The target was a thiol:disulfide interchange protein from Pedobacter.

Target sequence (residues cited without a prefix): MHAKTSGIRFIANMLPVAIKQAKASKKYIFVDAYADWCGPCKLLKSSTFADLQVSTFFNSHFVNVAIDMEKGGGIALAEDWDIQAYPTLLILDSTGKVVFRSVGFLRPKELLEFGRQGLNR

Starting antibody Fv (heavy chain H: and light chain L:, each numbered sequentially): VH: EVQLQQSGPELVKPGASVKISCKASGYTFTSFDMNWMKQSPEKSLEWIGEINPESGKTTDNQKFKAKATLTVDKSSSTAYMQLKSLTSEDSAVYYCARLDFGYWGQGTSVTVSS VL: DIVLTQSPASLAVSLGQRATISCRASESVLRKNADWVQWYQQKPGQPPKVLIYAVSKLESGVPARFSGSGSGTDFSLNIHPVEEDDIAMYFCQQWYKYTITFGGGTKLEIK

Structure prediction before any mutation:
Amino acid sequence: MHAKTSGIRFIANMLPVAIKQAKASKKYIFVDAYADWCGPCKLLKSSTFADLQVSTFFNSHFVNVAIDMEKGGGIALAEDWDIQAYPTLLILDSTGKVVFRSVGFLRPKELLEFGRQGLNR
Amino acid sequence: EVQLQQSGPELVKPGASVKISCKASGYTFTSFDMNWMKQSPEKSLEWIGEINPESGKTTDNQKFKAKATLTVDKSSSTAYMQLKSLTSEDSAVYYCARLDFGYWGQGTSVTVSS
Amino acid sequence: DIVLTQSPASLAVSLGQRATISCRASESVLRKNADWVQWYQQKPGQPPKVLIYAVSKLESGVPARFSGSGSGTDFSLNIHPVEEDDIAMYFCQQWYKYTITFGGGTKLEIK
């Protein structure tokens, strides 16, 4: 019996580390732009990001970073990205340029579609 | 299959305490916060609070802070709510529900005899 | 805290017609929290059952005759066409920051 597979593996808050890794691996970056108090953000972490198909796809195709938009360097990024609501899900190219975004909670199938569309940008 | 099984009905005297259990199965207990609700006869639902079962940290509705204490037992995948200093106004059906509110316990009726 | 005011408190609708239930929030639920208003159906002796989550998204297994809409402070649940199985209490619920509040409920009857 398999132990439950971990969800999407996120770099915590350090966008420059994510960009460096994305450049080295020639991958896009997936960003979870969240706040600690945000209920739907917690639900993403508990459900959608833990889904096996989602985590397999995102861990293989993206460098994943979760950034608290109300703490540390996240505050400036929230302004730069014009974050209007949580959660906001972003796809960046390997240079850190935003190429795709979606606002709000997504179920596993919706997030897989978002990721696939992001890779076409 | 996700299930939340609550403890049975309570008939208690004013001033007493009760402890309601909510046993979770069919999912990883520590992955979802657990919520508690009160539903009085002919009244709307009221949110009592939530507990993070991994850390034990709670977020309480201020109205219920002195009335209800939320705890968990990770080893039995069971959440608990203790209601203290009971009065007739505490007579209600109490529900546990997982964070997504798609899964609710069957409810626990508490009747405070006056 | 955000207060949710549901209207009407009671509603009688003929089979096949439209029922509309309103939920008004005392403050906008869109301020820095993406839309999260849920609608529930509760039949006697049962716990509430989610119909609609995130304002307008239909829960799995819920008939398409249920729909949700709204933004800011004004949200609604629509049932069209109303069927006999729809006799129940209906509640709205919001999730804003750390807190959760429910509307006062609407009783739907068939006349």

Everything said here about structures and binding comes from computational predictions, not from measurements.

## Mutant 1: H:D100N

The edit H:D100N replaced an aspartate in CDR-H3 that rested against the target's L43. According to the prediction, it made the binder far worse at holding the target, and the starting design remained the reference, the best design so far.

The mutant could not be placed on the target reliably. Asparagine is about the size of aspartate but uncharged, so the carboxylate may have mattered, perhaps for the shape of the loop. The contact with leucine alone did not explain the loss.

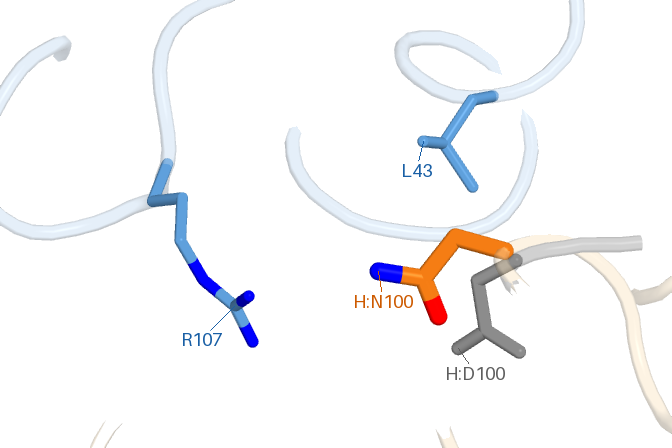
H:D100N beside the target's L43 and R107, with the old side chain gray, the new one orange and target residues blue. Here and below, any dashes link polar atoms that lie close in one sampled model; a bond that most other predictions lack is treated as absent in the text.

## Mutant 2: H:D100E and L:Y53E

H:D100E lengthened the same aspartate, while L:Y53E replaced a CDR-L2 tyrosine that lay against F105 and R107 and hydrogen-bonded to R107. With these edits applied, predicted binding was greatly reduced, and neither was kept.

Again no dependable binding mode emerged. Glutamate might pair with an arginine, but it cannot supply tyrosine's flat surface against F105. Either edit, or both, could have caused the loss.

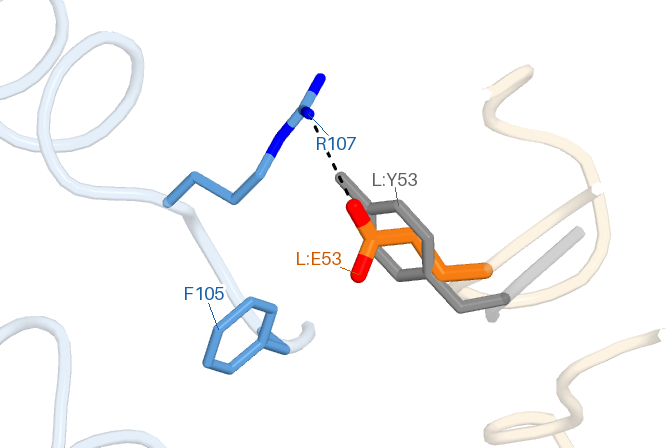
L:Y53E with the target's F105 and R107.

## Mutant 3: H:G102A and L:A34V

H:G102A changed a CDR-H3 glycine with no lasting contact to the target. L:A34V enlarged a CDR-L1 alanine whose backbone hydrogen-bonded to that of Y86. The pair seemed to leave predicted affinity higher, and this mutant became the reference.

H:A102 still stayed clear of the target. L:V34 grazed A85, Y86, V103 and G104 without the backbone bond, and L:K32 lost touch with W37. Valine may have begun to cover a largely nonpolar patch, or alanine may have stiffened CDR-H3, but their contributions could not be separated.

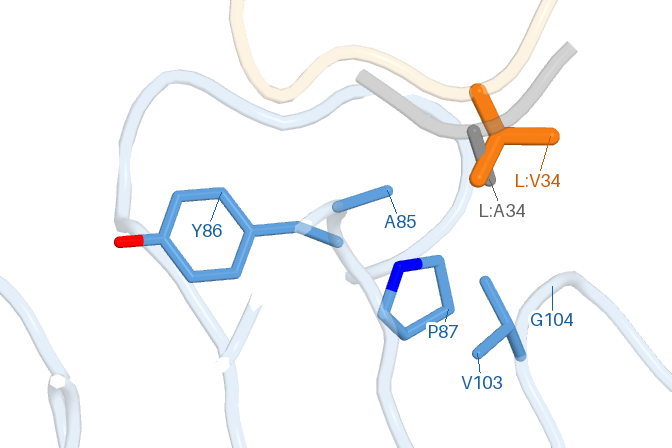
L:A34V among the target's A85, Y86, P87, V103 and G104.

## Mutant 4: L:K32R and L:N33S

Both edits fell in CDR-L1. L:K32R replaced a lysine that touched Y86 and hydrogen-bonded with it backbone to backbone, and L:N33S shortened an asparagine lying against W37. The sequence containing them was predicted to bind more tightly and became the reference.

L:S33 still met W37. L:R32 kept the backbone bond, formed a salt bridge with E79, hydrogen-bonded to Y86 and the I83 backbone, and lay along I83, Q84 and Y86. Arginine's broad guanidinium group can serve several partners at once, which plausibly helped, although the serine may have contributed too.

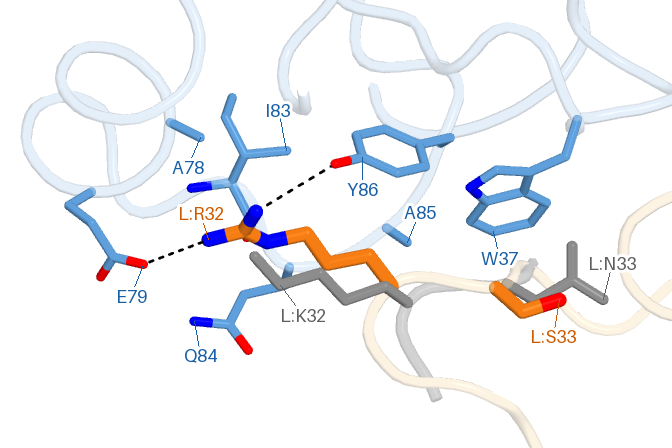
L:K32R and L:N33S with the target's W37, E79, I83, Q84 and Y86.

## Mutant 5: H:S31Y, L:Y53W and L:K97V

H:S31Y enlarged a CDR-H1 serine that made a backbone hydrogen bond to S46. L:Y53W replaced the tyrosine on F105 and R107, and L:K97V shortened a CDR-L3 lysine resting on W37. As for this combination, the binder ended up binding far worse in the model, and the reference stood.

H:Y31 kept the bond to S46. L:W53 covered the same residues without the hydrogen bond to R107, and L:V97 scarcely reached W37. L:V34 gained a backbone bond to Y86, but H:D33 lost its salt bridge to K42 and L:R32 let go of E79 and I83. The loss probably reflected this widespread loosening, which could not be traced to one edit.

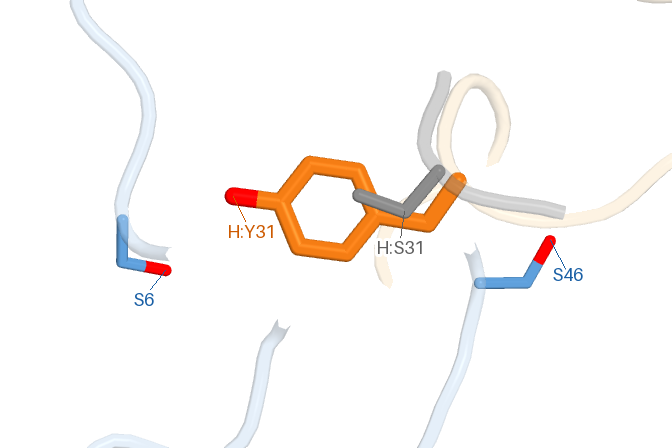
H:S31Y with the target's S6 and S46.

## Mutant 6: L:V34W and L:W36S

L:V34W put a large ring in place of the valine, which now sat against A85 and Y86. L:W36S removed a framework tryptophan that contacted P40, L43 and F105. According to the prediction, these edits made the binder much worse at holding the target, so both were dropped.

No trustworthy complex was obtained. Serine could hardly cover the hydrophobic surface that L:W36 had buried, and L:W34 may have crowded its neighbors. Neither explanation was tested alone.

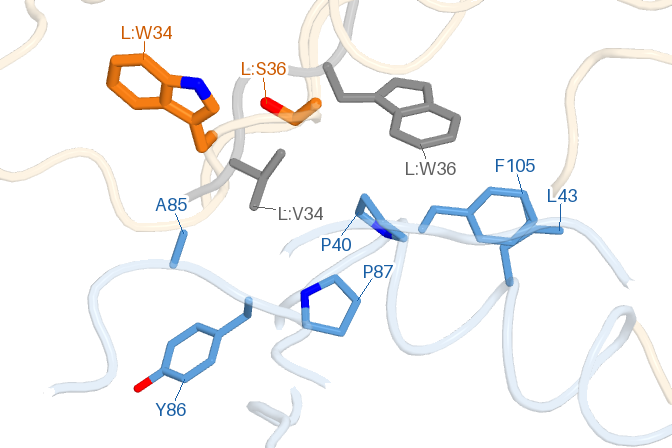
L:V34W and L:W36S with the target's P40, L43, A85, Y86 and F105.

## Mutant 7: L:R31G and L:R32K

L:R31G removed a CDR-L1 arginine that formed a salt bridge with E79. L:R32K restored lysine next door, where arginine engaged E79, I83, Q84 and Y86. With both applied, predicted binding was roughly maintained, and the reference was unchanged.

L:G31 made no persistent contact. L:K32 lost the salt bridge and side-chain hydrogen bonds but still lay along I83, Q84 and Y86, with its backbone bonded to Y86. L:V34 gained a backbone bond to Y86 as well. Pairing with E79 therefore looked dispensable, which cautioned against crediting the gain in mutant 4 to that salt bridge.

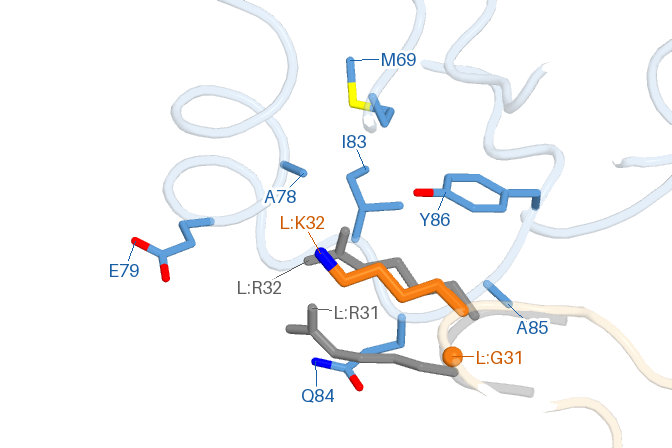
L:R31G and L:R32K with the target's E79, I83, Q84 and Y86.

## Mutant 8: H:S31E

H:S31E placed an acid at the serine that made a backbone hydrogen bond to S46. This seemed to leave predicted affinity lower, and the serine stayed.

The bond survived, so the contacts did not explain the drop. One possibility was that a larger side chain fitted poorly here and gained no partner in return.

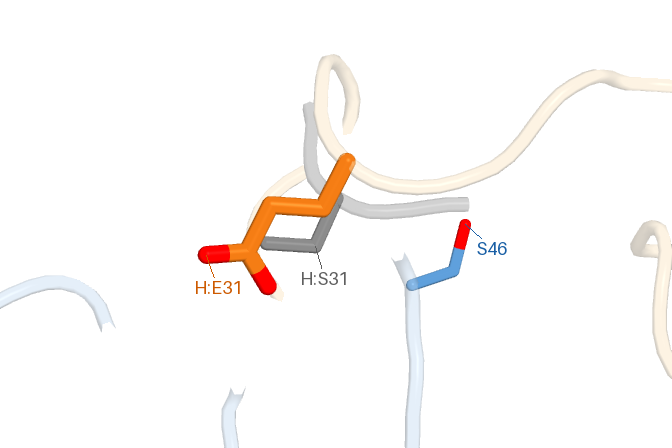
H:S31E beside the target's S46.

## Mutant 9: L:K97R

L:K97R exchanged the lysine resting on W37 for another long, positive residue. The sequence containing it bound more tightly in the prediction and became the reference.

L:R97 also rested on W37, with no new partner. A flat guanidinium group can stack well on a tryptophan ring, so the existing contact may have improved. Whatever the mechanism, this gain belonged to a single edit.

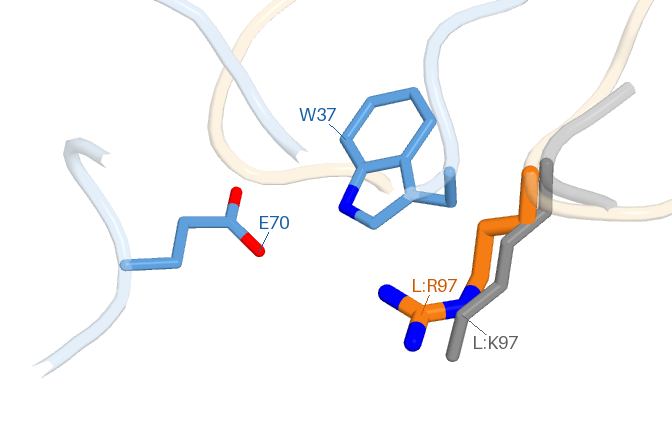
L:K97R with the target's W37 and E70.

## Mutant 10: H:F32N, L:S33I and L:Y98F

H:F32N replaced a CDR-H1 phenylalanine lying across L43, S46 and S47. L:S33I changed a serine whose backbone now hydrogen-bonded with Q84 and Y86. L:Y98F removed the hydroxyl from a CDR-L3 tyrosine that touched D36 and W37 and hydrogen-bonded to D36. As for these edits, the binder ended up with far weaker predicted binding, and none was retained.

H:N32 reached only S46, and L:F98 only W37. L:I33 turned toward W37, C38 and P40, while L:R32 and L:V34 took over backbone bonding to Y86. H:S31 lost S46, H:D100 lost L43 and L:R31 lost E79, and L:K57 came close to the like-charged R107. Uncovering L43 was one plausible cost among several.

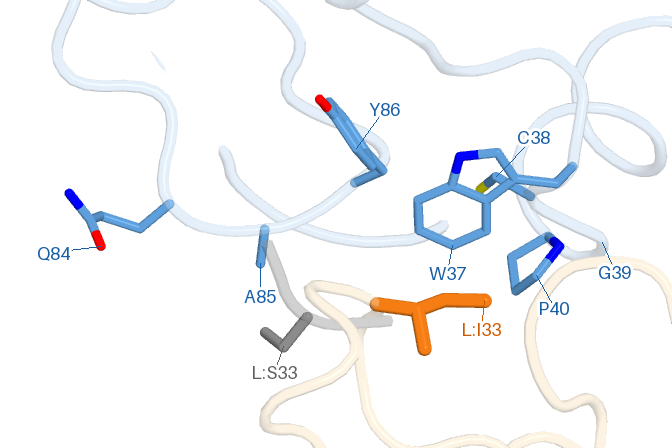
L:S33I with the target's W37, C38, P40, Q84 and Y86.

## Mutant 11: H:L99Q

H:L99Q made a polar residue of the CDR-H3 leucine that nestled against K42 and L43. According to the prediction, it made the binder far worse at holding the target, and the reference stood.

H:Q99 still touched L43 and hydrogen-bonded to S46, but it left K42, and L:Y98 lost its bond to D36. In this setting, the new hydrogen bond apparently did not make up for leucine's nonpolar fit.

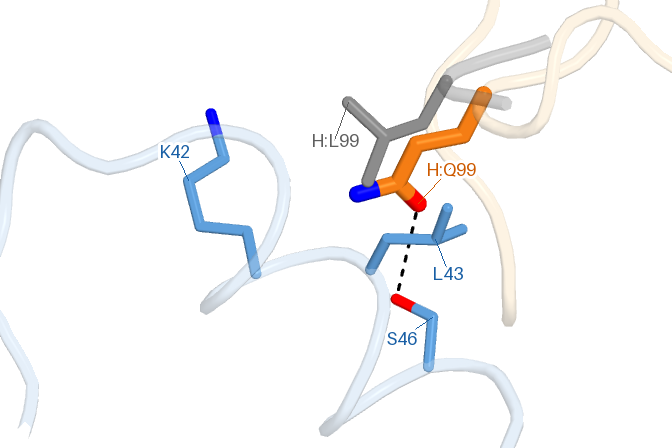
H:L99Q with the target's K42, L43 and S46.

## Mutant 12: H:L99Q and L:Y98F

H:L99Q again replaced the leucine on K42 and L43, this time with L:Y98F at the tyrosine on D36 and W37. With the pair applied, predicted binding was reduced, and neither edit was adopted.

H:Q99 made the same contacts as in mutant 11, L:F98 kept only W37, and H:S31 lost its bond to S46. The drop was milder than with H:L99Q alone, for no reason evident in the contacts. It did suggest that the tyrosine's hydroxyl was not critical alongside glutamine.

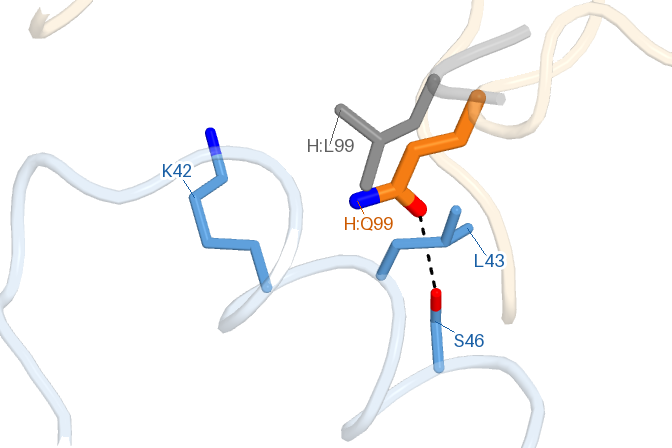
H:L99Q, one of the paired edits, with the target's K42, L43 and S46.

## Mutant 13: H:D100F and L:E59D

H:D100F put an aromatic ring at the aspartate next to L43. L:E59D shortened a framework glutamate that formed a salt bridge with R107. Together they seemed to leave predicted affinity much lower, so the reference was kept.

H:F100 touched L43, but L:D59 no longer reached the target and the binder shifted. H:L99 lost K42 and L43, and H:S31 lost S46, while L:S33 met W37 and L:V34 bonded to the Y86 backbone. The ring may have displaced its neighbor, and the shorter acid may have released an anchor.

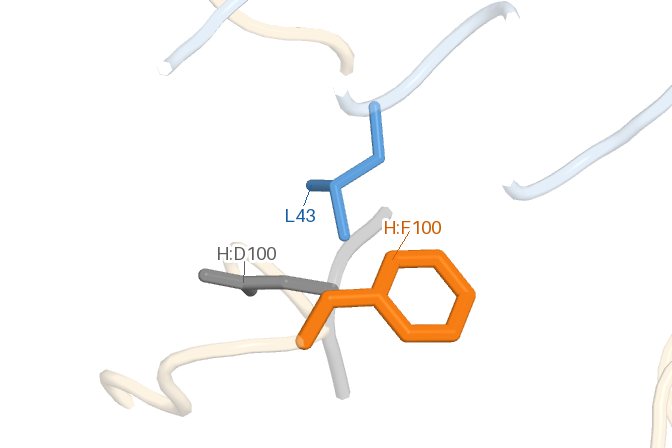
H:D100F beside the target's L43.

## Mutant 14: H:L99Q, L:D35Y and L:A54V

H:L99Q once more replaced the leucine on K42 and L43. L:D35Y in CDR-L1 and L:A54V in CDR-L2 enlarged residues that had no consistent contact with the target. The sequence containing all three was predicted to bind more tightly and became the reference.

L:Y35 lay against A85, V103 and G104 and hydrogen-bonded backbone to backbone with Y86, while L:V54 covered G104 and F105. H:Q99 touched only L43. L:Y53 moved its hydrogen bond from R107 to E110, H:F32 lost S46, and L:Y98 lost its bond to D36. Since H:L99Q had been unfavorable alone, the gain probably came from the light-chain pair burying more nonpolar surface, though neither edit was tested separately.

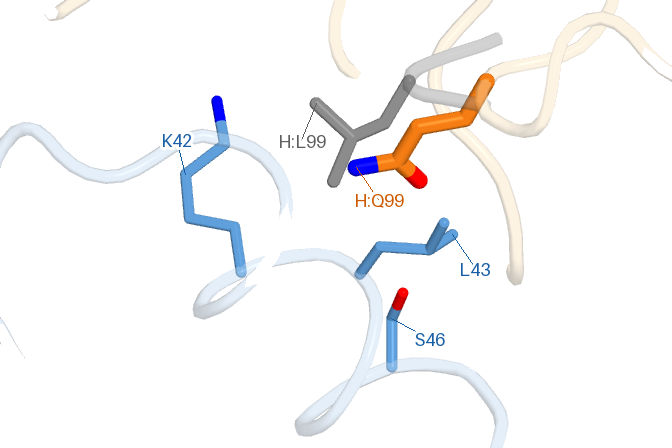
H:L99Q, one of three edits, with the target's K42, L43 and S46.

## The final design

Mutant 14 was the best design overall, with a confidently modelled interface and far better predicted binding than the start. It carried H:L99Q, H:G102A, L:K32R, L:N33S, L:A34V, L:D35Y, L:A54V and L:K97R.

Final sequence: VH: EVQLQQSGPELVKPGASVKISCKASGYTFTSFDMNWMKQSPEKSLEWIGEINPESGKTTDNQKFKAKATLTVDKSSSTAYMQLKSLTSEDSAVYYCARQDFAYWGQGTSVTVSS VL: DIVLTQSPASLAVSLGQRATISCRASESVLRRSVYWVQWYQQKPGQPPKVLIYVVSKLESGVPARFSGSGSGTDFSLNIHPVEEDDIAMYFCQQWYRYTITFGGGTKLEIK

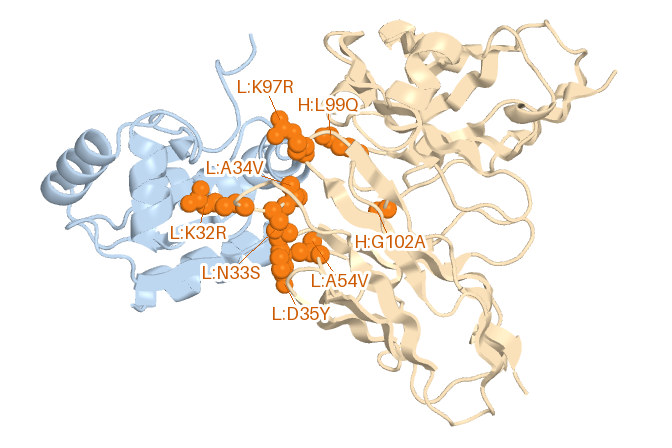
The whole final complex, with the target pale blue, the binder pale orange and side chains that differ from the start as orange spheres.

## What the target wanted

The predictions favored aromatic and nonpolar cover for the target's hydrophobic surface: L:W36 on P40, L43 and F105, H:F32 on L43, L:W95 on G39 and P40, and L:Y35 and L:V54 around V103 to F105. W37 was best served by arginine at L:97, with L:V34 and L:Y98 alongside. CDR-L1 paired with the backbone of Q84 and Y86 through L:S33 and L:Y35.

The favored designs also kept complementary charges, with H:D33 and H:E50 facing K42, L:E59 facing R107 and L:K57 facing E110, next to the tyrosine at L:53. The salt bridges from L:R31 and L:R32 to E79 appeared optional.

On single-edit evidence, the predictions argued against asparagine at H:100, glutamate at H:31 and glutamine at H:99, even though the last survived in the final design. On combined edits only, they also discouraged other replacements of H:D100, shrinking H:F32, L:W36 or L:E59, replacing L:Y53, and adding bulk at L:33 or beyond valine at L:34.